Target, a capsid cement protein from Marinagarivorans algicola (possibly one domain of it): MKNFKSEGNNLDLTAPAGGVKSGALYILNGLAVVAKANAAAGKAFVGMRVGIFQLPKANAVAADQGAVAYWDASKNQAVAKAEGNQKIGVFPYGAQGGNNSADVLLTGQLVE

Starting design, an 84-residue minibinder: SNFLRRSFKEFDEFFKSQGIDLSKHIEKLQKAVEKILEEGGTRSDISVAFQDFYDDVLKDDGKEFSKEQWAAYDELNRAAKAAV

Modelled complex:
């Protein structure tokens, strides 16, 4: 096989306007990634496309194990509501109301 | 159905025992949950209805729930999901 380049799990990307912060989630067109390190706008950074990350969560979200996780870009937090939000993966261990964060499994699927 | 209706009543009474009247919000949530159940909705629809309920309460009242109020919230959420 002569066209294999990489597993595609960790991507060499260009930081968007405003830069990126280590551990934060960014949606870049069809990608959802967690930034591995800080980078200024226009500089290279590594985006992690798959994995389990502790991310901010709307505290009213009570989600079952394996429920779909969506990203509310306006509040930069994971939610259970599809409308107006972008699908990023699942809550692999569920989530309880009252918590401001949850583990989210980024599944690496197309974000729309 | 009787168990879930009792659960909503107990939730309302729990807040009232603390001097907090959420009856209008709780009635709206109960109607939304009943509609989800009648229309064959999902456990995810229940999660969304509860998120909308809290957003409305926070908008009107401006105070986040206490640890005990979150526990009651999660208990009612589980009861509603069990009816799905």
């Amino acid at each position: 096989m002569k066209n294999f380049k990489s597993e595609g799990n960790n991507l060499d990307l260009t930081a968007p306007a405003g830069g990126v912060k280590s551990g934060a989630l960014y949606i870049l067109n069809g990608l959802a990634v967690v930034a591995k390190a800080n980078a200024a706008a226009g500089k290279a950074f590594v985006g992690m496309r798959v994995g389990i990350f502790q991310l901010p969560k709307a505290n009213a979200v009570a989600a079952d194990q394996g429920a779909v996780a969506y990203w509310d870009a306006s509040k930069n937090q994971a939610v259970a509501k599809a409308e107006g939000n972008q699908k990023i993966g699942v809550f692999p261990y569920g989530a309880q109301g009252g918590n401001n964060s949850a583990d989210v499994l980024l599944t690496g699927q197309l974000v729309e | 159905s009787n168990f879930l209706r009792r659960s909503f009543k107990e939730f309302d009474e729990f807040f009232k025992s603390q001097g907090i009247d959420l009856s209008k919000h709780i009635e709206k949530l109960q109607k939304a949950v009943e509609k989800i159940l009648e229309e064959g909705g999902t456990r995810s629809d229940i999660s969304v209805a509860f998120q909308d309920f809290y957003d409305d309460v926070l908008k009107d009242d401006g105070k986040e729930f206490s640890k005990e109020q979150w526990a009651a919230y999660d208990e009612l959420n589980r009861a509603a999901k069990a009816a799905v």

The site consists mostly of target loops: Asn59 to Asp64, Ala80 and Lys81, and Gln96 to Gly98. The binder faces them with helices 3 and 4. All structures and binding effects here come from computation, and none has been measured. Each round alters the working design, the best binder so far, and is compared with it.

## Round 1: positions 54 and 73

Problem: Binder Tyr54 rests against target Ala60. Binder Tyr73 touches target Ala60 and Gly97 and hydrogen-bonds to the Ala60 backbone. Is this binder improved by Tyr54Ser with Tyr73Ile?

Solution: It appears not; predicted binding worsens sharply, and no reliable complex emerges. Removing both rings probably uncovers target Ala60, though the blame cannot be divided.

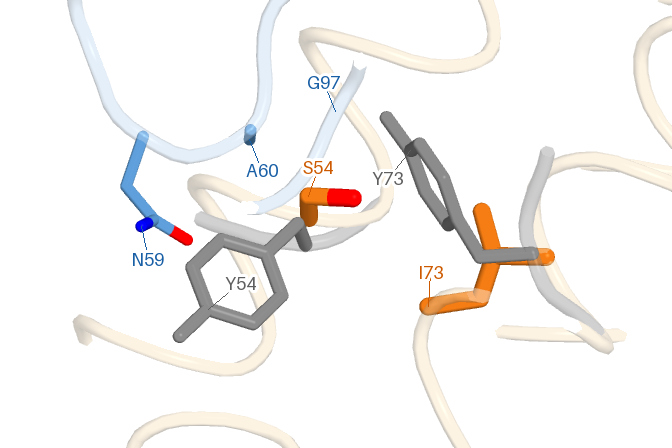
Tyr54Ser and Tyr73Ile near target Asn59, Ala60 and Gly97, with old side chains gray, new ones orange and target residues blue. Throughout, dashed lines are the polar contacts of just the one model drawn; the text goes by what most predictions agree on, which may be fewer bonds.

## Round 2: positions 44 and 77

Problem: Binder Ser44 grazes target Ala80, and binder Asn77 grazes target Ala62. Do Ser44Asn and Asn77Phe leave the target bound more firmly?

Solution: Yes, more firmly in the prediction, and both are kept. Asn44 hydrogen-bonds to the target backbone at Val68 and Ala80, while Phe77 covers target Ala62 and Ala63. Either could explain the gain, which comes despite binder Lys81 losing a hydrogen bond to target Ala62.

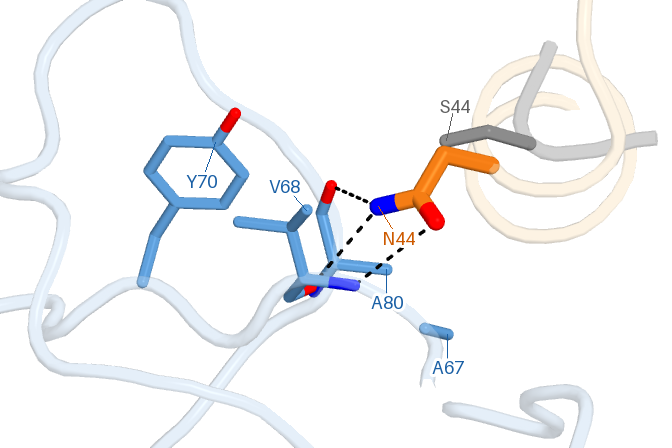
Ser44Asn near target Ala67, Val68, Tyr70 and Ala80.

## Round 3: positions 73 and 74

Problem: Binder Tyr73 hydrogen-bonds to the target backbone at Ala60. Binder Asp74 does so at Gly97 and touches target Gln96. Does Tyr73Phe with Asp74Leu improve binding?

Solution: No, predicted binding is far worse, and the binder's placement becomes uncertain. Neither new side chain can hydrogen-bond, which may leave the target backbone without partners.

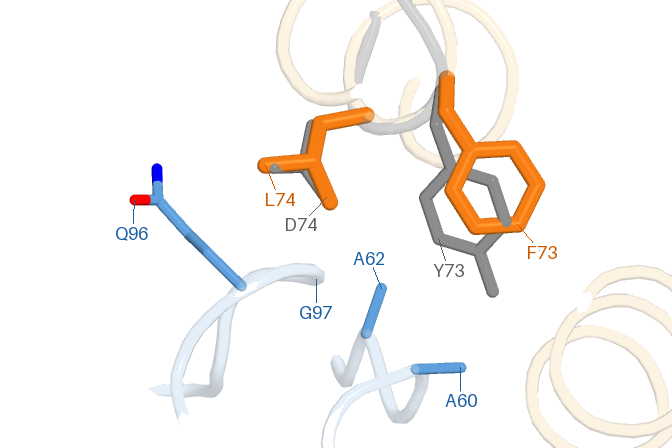
Tyr73Phe and Asp74Leu, laid onto the earlier pose, near target Ala60, Ala62, Gln96 and Gly97.

## Round 4: position 81

Problem: Binder Lys81 forms a salt bridge with target Asp64. Is Lys81Tyr likely to strengthen binding?

Solution: No, it is predicted to weaken it. Tyrosine still touches target Asp64 but has no charge to pair with it, and binder Arg43 loses its bridge there too. The lost charge pairing is the likely cost.

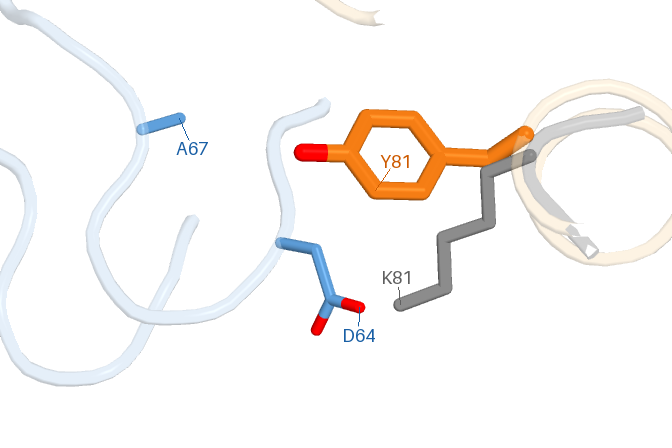
Lys81Tyr near target Asp64 and Ala67.

## Round 5: position 44

Problem: Binder Asn44 hydrogen-bonds to the target backbone at Val68 and Ala80. Is the binder improved by Asn44Val?

Solution: It appears not; computed binding falls steeply. Valine only brushes target Ala80. A branched, nonpolar side chain seems ill suited to this patch of exposed backbone.

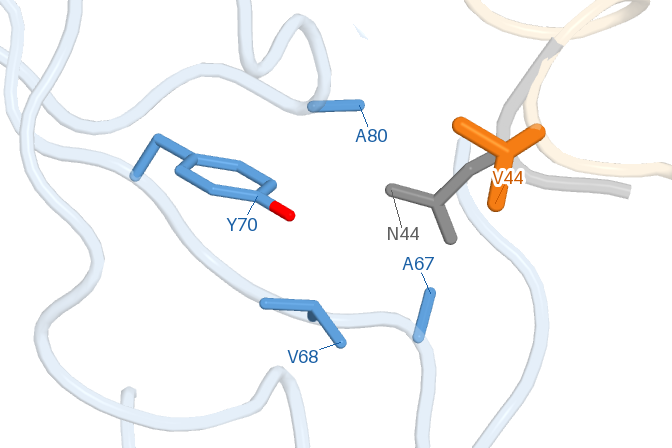
Asn44Val near target Ala67, Val68, Tyr70 and Ala80.

## Round 6: positions 43 and 47

Problem: Binder Arg43 forms a salt bridge with target Asp64, and binder Ser47 hydrogen-bonds to the target's Ala62 backbone. Do Arg43Lys and Ser47Asp give a firmer hold?

Solution: No, the predicted hold is much looser, with no dependable binding arrangement. Lysine keeps the positive charge, while aspartate brings a negative one near target Asp64. Repulsion is plausible, but neither substitution is tested alone.

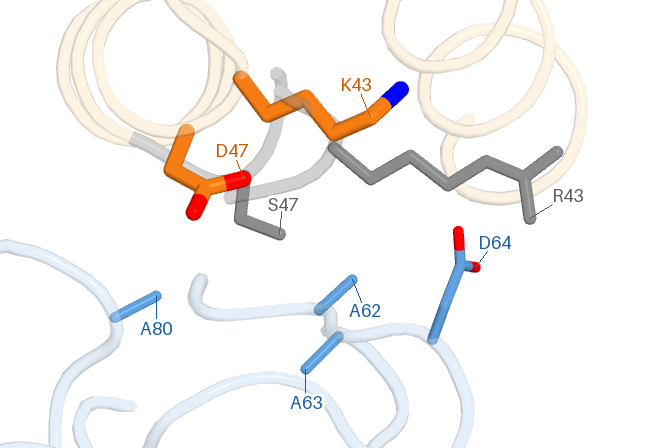
Arg43Lys and Ser47Asp near target Ala62, Ala63, Asp64 and Ala80.

## Round 7: position 51

Problem: In the working design, binder Gln51 lies against target Val61. Does Gln51Glu improve binding?

Solution: No, it is predicted to be roughly neutral and is not kept. Glutamate, similar in shape, retains the contact. Binder Asp52 gains a salt bridge with target Lys81 while binder Asn44 loses its hydrogen bonds, changes that may offset each other.

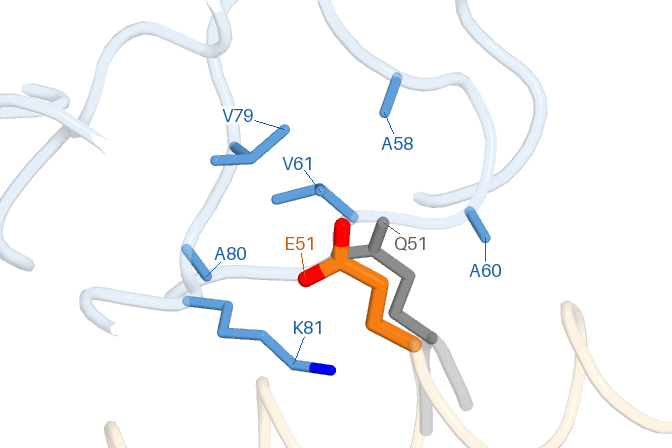
Gln51Glu near target Ala60, Val61, Val79 and Lys81.

## Round 8: positions 43 and 77

Problem: Binder Arg43 pairs with target Asp64, and binder Phe77 covers target Ala62 and Ala63. Are Arg43Ala and Phe77Ile likely to strengthen binding?

Solution: No, weaker binding is expected. Ala43 scarcely reaches target Asp64, and Ile77 touches only target Ala62. The missing salt bridge is a reasonable suspect, although the pairing leaves this unproven.

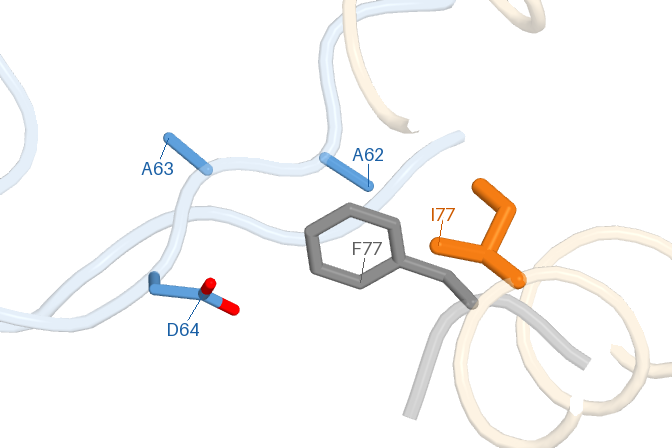
Phe77Ile near target Ala62, Ala63 and Asp64.

## Round 9: position 77

Problem: Binder Phe77 sits in helix 4, over target Ala62 and Ala63. Is the binder improved by Phe77Pro?

Solution: It appears not; modelled binding worsens greatly. Proline makes only glancing contact with target Ala62. It also lacks the backbone NH that a helix needs, so it probably distorts helix 4.

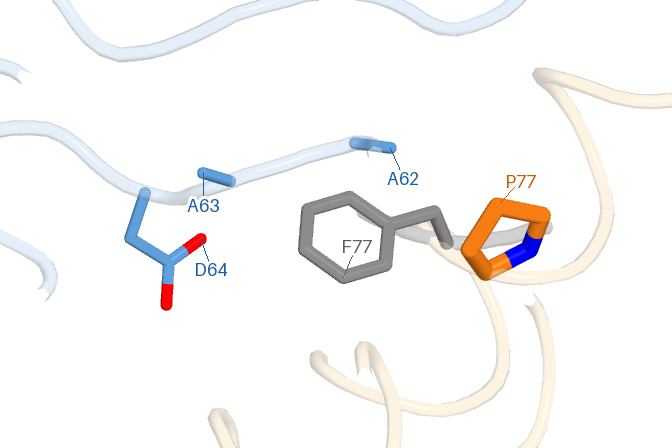
Phe77Pro near target Ala62, Ala63 and Asp64.

## Round 10: position 48

Problem: Binder Val48 leans on target Lys81. Does Val48Trp leave the target bound more firmly?

Solution: No, far less firmly in the model. Tryptophan touches the same residue, so the contacts do not explain the drop. Its ring may be too bulky here.

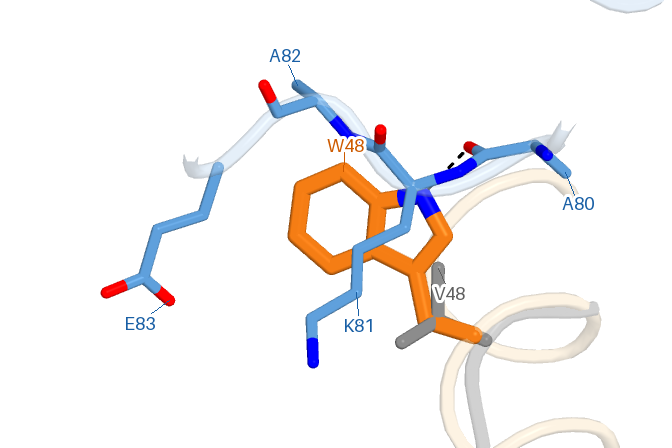
Val48Trp near target Ala80, Lys81, Ala82 and Glu83.

## Round 11: position 47

Problem: Binder Ser47 hydrogen-bonds to the target backbone at Ala62. Does Ser47Ile improve binding?

Solution: No, it makes predicted binding much worse, and the model finds no convincing fit. Isoleucine adds bulk and removes the hydroxyl. Together with round 6, this suggests a tight spot suited to a small, neutral, polar side chain.

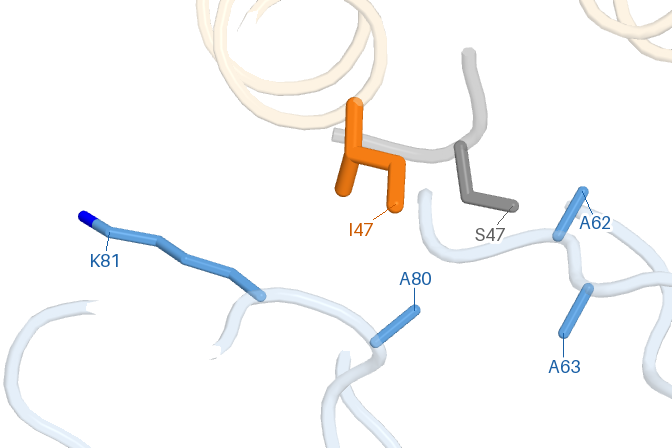
Ser47Ile near target Ala62, Ala63, Ala80 and Lys81.

## Round 12: position 54

Problem: Binder Tyr54 rests against target Ala60. Is Tyr54Trp likely to strengthen binding?

Solution: No, it is predicted to weaken it severely. Tryptophan still meets target Ala60, but binder Asn44 loses its hydrogen bonds. The neutral round 7 lost those too, so they are an incomplete explanation; the larger ring may fit poorly.

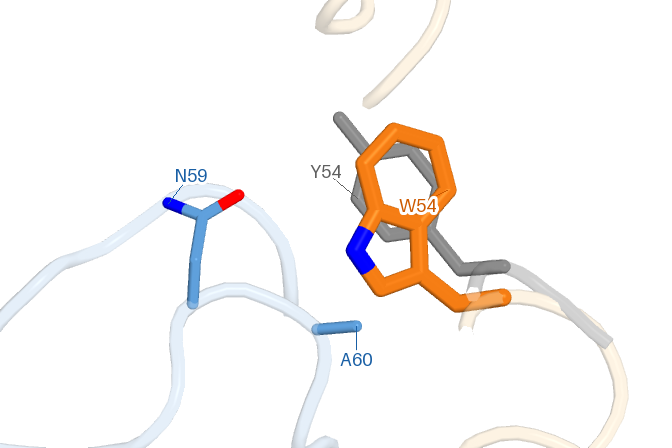
Tyr54Trp near target Asn59 and Ala60.

## Round 13: position 77

Problem: Binder Phe77 spans target Ala62 and Ala63. Is the binder improved by Phe77Tyr?

Solution: It appears not; predicted binding hardly changes, and phenylalanine stays. Tyrosine keeps both contacts and hydrogen-bonds to the target's Asp64 backbone. Binder Asn44 loses its hydrogen bonds, perhaps cancelling the benefit.

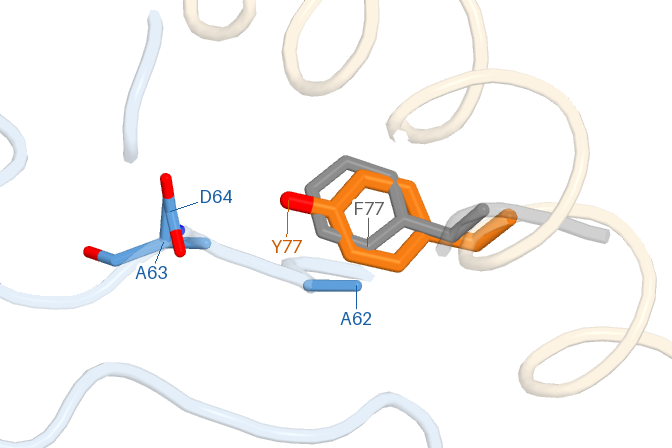
Phe77Tyr near target Ala62, Ala63 and Asp64.

## Round 14: position 74

Problem: Binder Asp74 touches target Gln96 and hydrogen-bonds to the target's Gly97 backbone. Does Asp74Asn leave the target bound more firmly?

Solution: Yes, more firmly by computation, and Asn74 joins the working design. The contacts are unchanged and offer no explanation. A neutral amide may be easier to bury than a carboxylate while still able to hydrogen-bond.

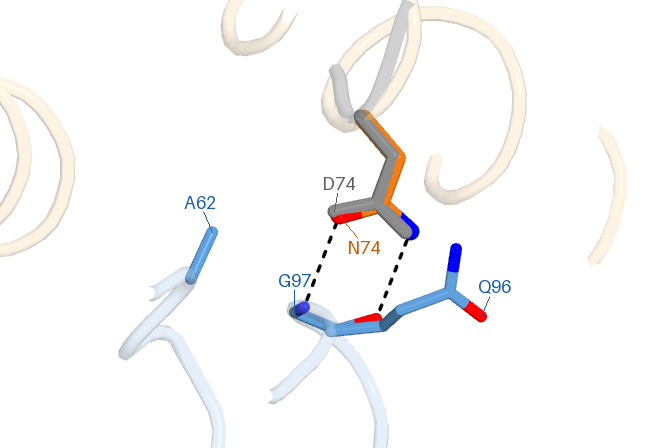
Asp74Asn near target Ala62, Gln96 and Gly97.

## Round 15: positions 54 and 73

Problem: Binder Tyr54 and Tyr73 both touch target Ala60, and Tyr73 also hydrogen-bonds to its backbone. Does Tyr54Val with Tyr73Trp improve binding?

Solution: No, predicted binding is far worse. Val54 keeps its contact, but Trp73 lies against target Ala62 and Gly97, giving up Ala60 and the hydrogen bond. That loss may matter, as in rounds 1 and 3, though Tyr73 never changes alone.

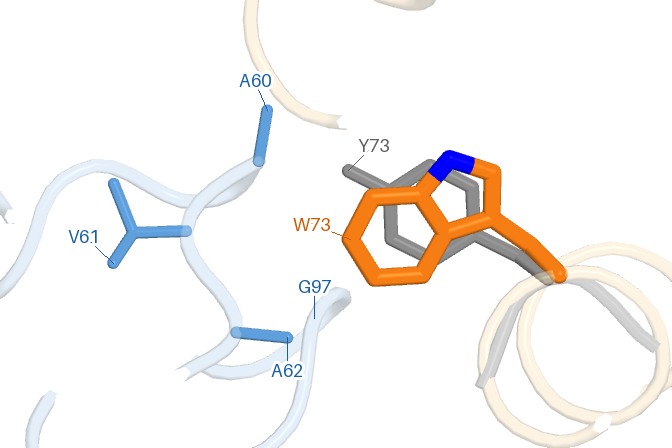
Tyr73Trp near target Ala60, Val61, Ala62 and Gly97.

## Round 16: position 51

Problem: Binder Gln51 touches target Val61. Is Gln51Asp likely to strengthen binding?

Solution: Yes, stronger binding is predicted, and Asp51 is carried forward. It retains the contact, while binder Val48 now reaches target Ala80 and binder Trp70 leaves target Asn59. Since glutamate brought the same charge without benefit, the shorter side chain probably matters, perhaps letting helix 3 settle closer.

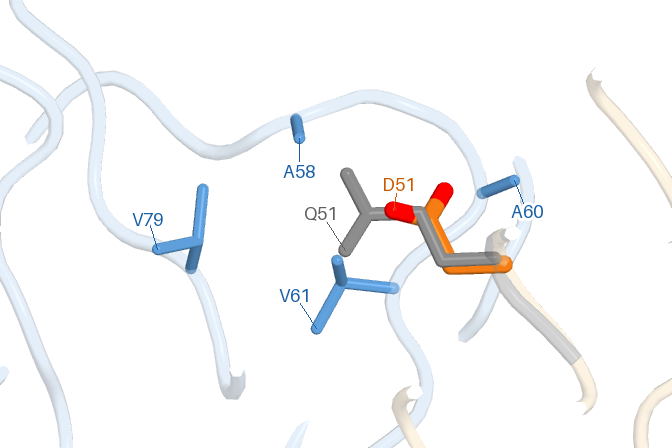
Gln51Asp near target Ala58, Ala60, Val61 and Val79.

## Round 17: position 77

Problem: Binder Phe77 still covers target Ala62 and Ala63. Is the binder improved by Phe77Val?

Solution: It appears not; predicted binding stays about level, and phenylalanine remains. Valine touches only target Ala62, while binder Lys81 regains its hydrogen bond to that residue's backbone. A ring therefore seems optional, which points toward Asn44 in round 2 and Arg43Ala in round 8 as the main causes.

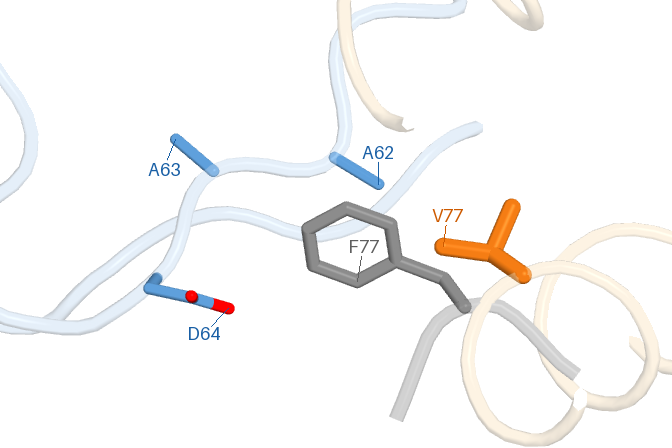
Phe77Val near target Ala62, Ala63 and Asp64.

## Round 18: position 48

Problem: Binder Val48 now contacts target Ala80 and Lys81. Does Val48Met give a firmer hold?

Solution: No, a much weaker one is predicted. Methionine keeps target Lys81 but loses Ala80. As with tryptophan, a longer side chain probably holds the helix away.

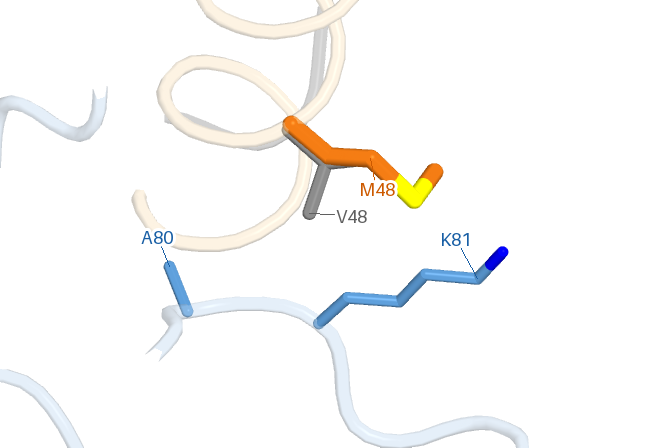
Val48Met near target Ala80 and Lys81.

## What the target wants

The best design, from round 16, carries Ser44Asn, Gln51Asp, Asp74Asn and Asn77Phe. Its modelled interface is confident, and its predicted binding is far better than the start's.

Final design: SNFLRRSFKEFDEFFKSQGIDLSKHIEKLQKAVEKILEEGGTRNDISVAFDDFYDDVLKDDGKEFSKEQWAAYNELFRAAKAAV

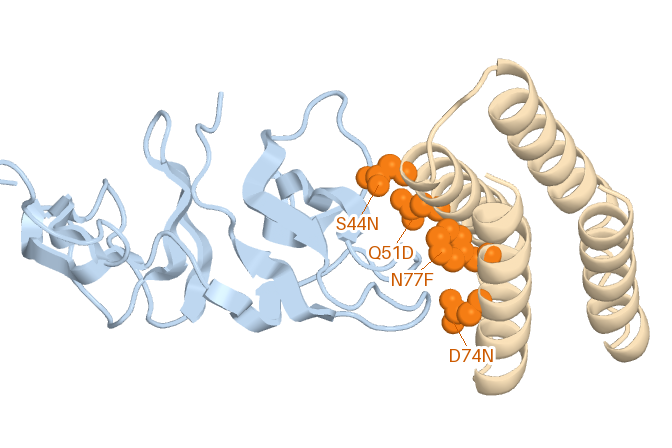
The final complex, with the target pale blue, the binder pale orange and side chains that differ from the start as orange spheres.

The predictions favor neutral, polar binder side chains facing the target's exposed backbone: Asn44 at Val68 and Ala80, Ser47 at Ala62, and Asn74 at Gly97. They also favor keeping binder Arg43 and Lys81 as positive partners for target Asp64.

Around target Ala60, they favor binder Tyr54 and Tyr73, although the evidence for Tyr73 comes only from paired substitutions. Binder Trp70 also lies there but is untested. Compact side chains do best at binder positions 48 and 51, valine and aspartate respectively, while position 77 accepts phenylalanine, tyrosine or valine.

The predictions disfavor branched, nonpolar side chains at binder positions 44 and 47, extra bulk at 48 and 54, proline at 77, and the loss of positive charge beside target Asp64.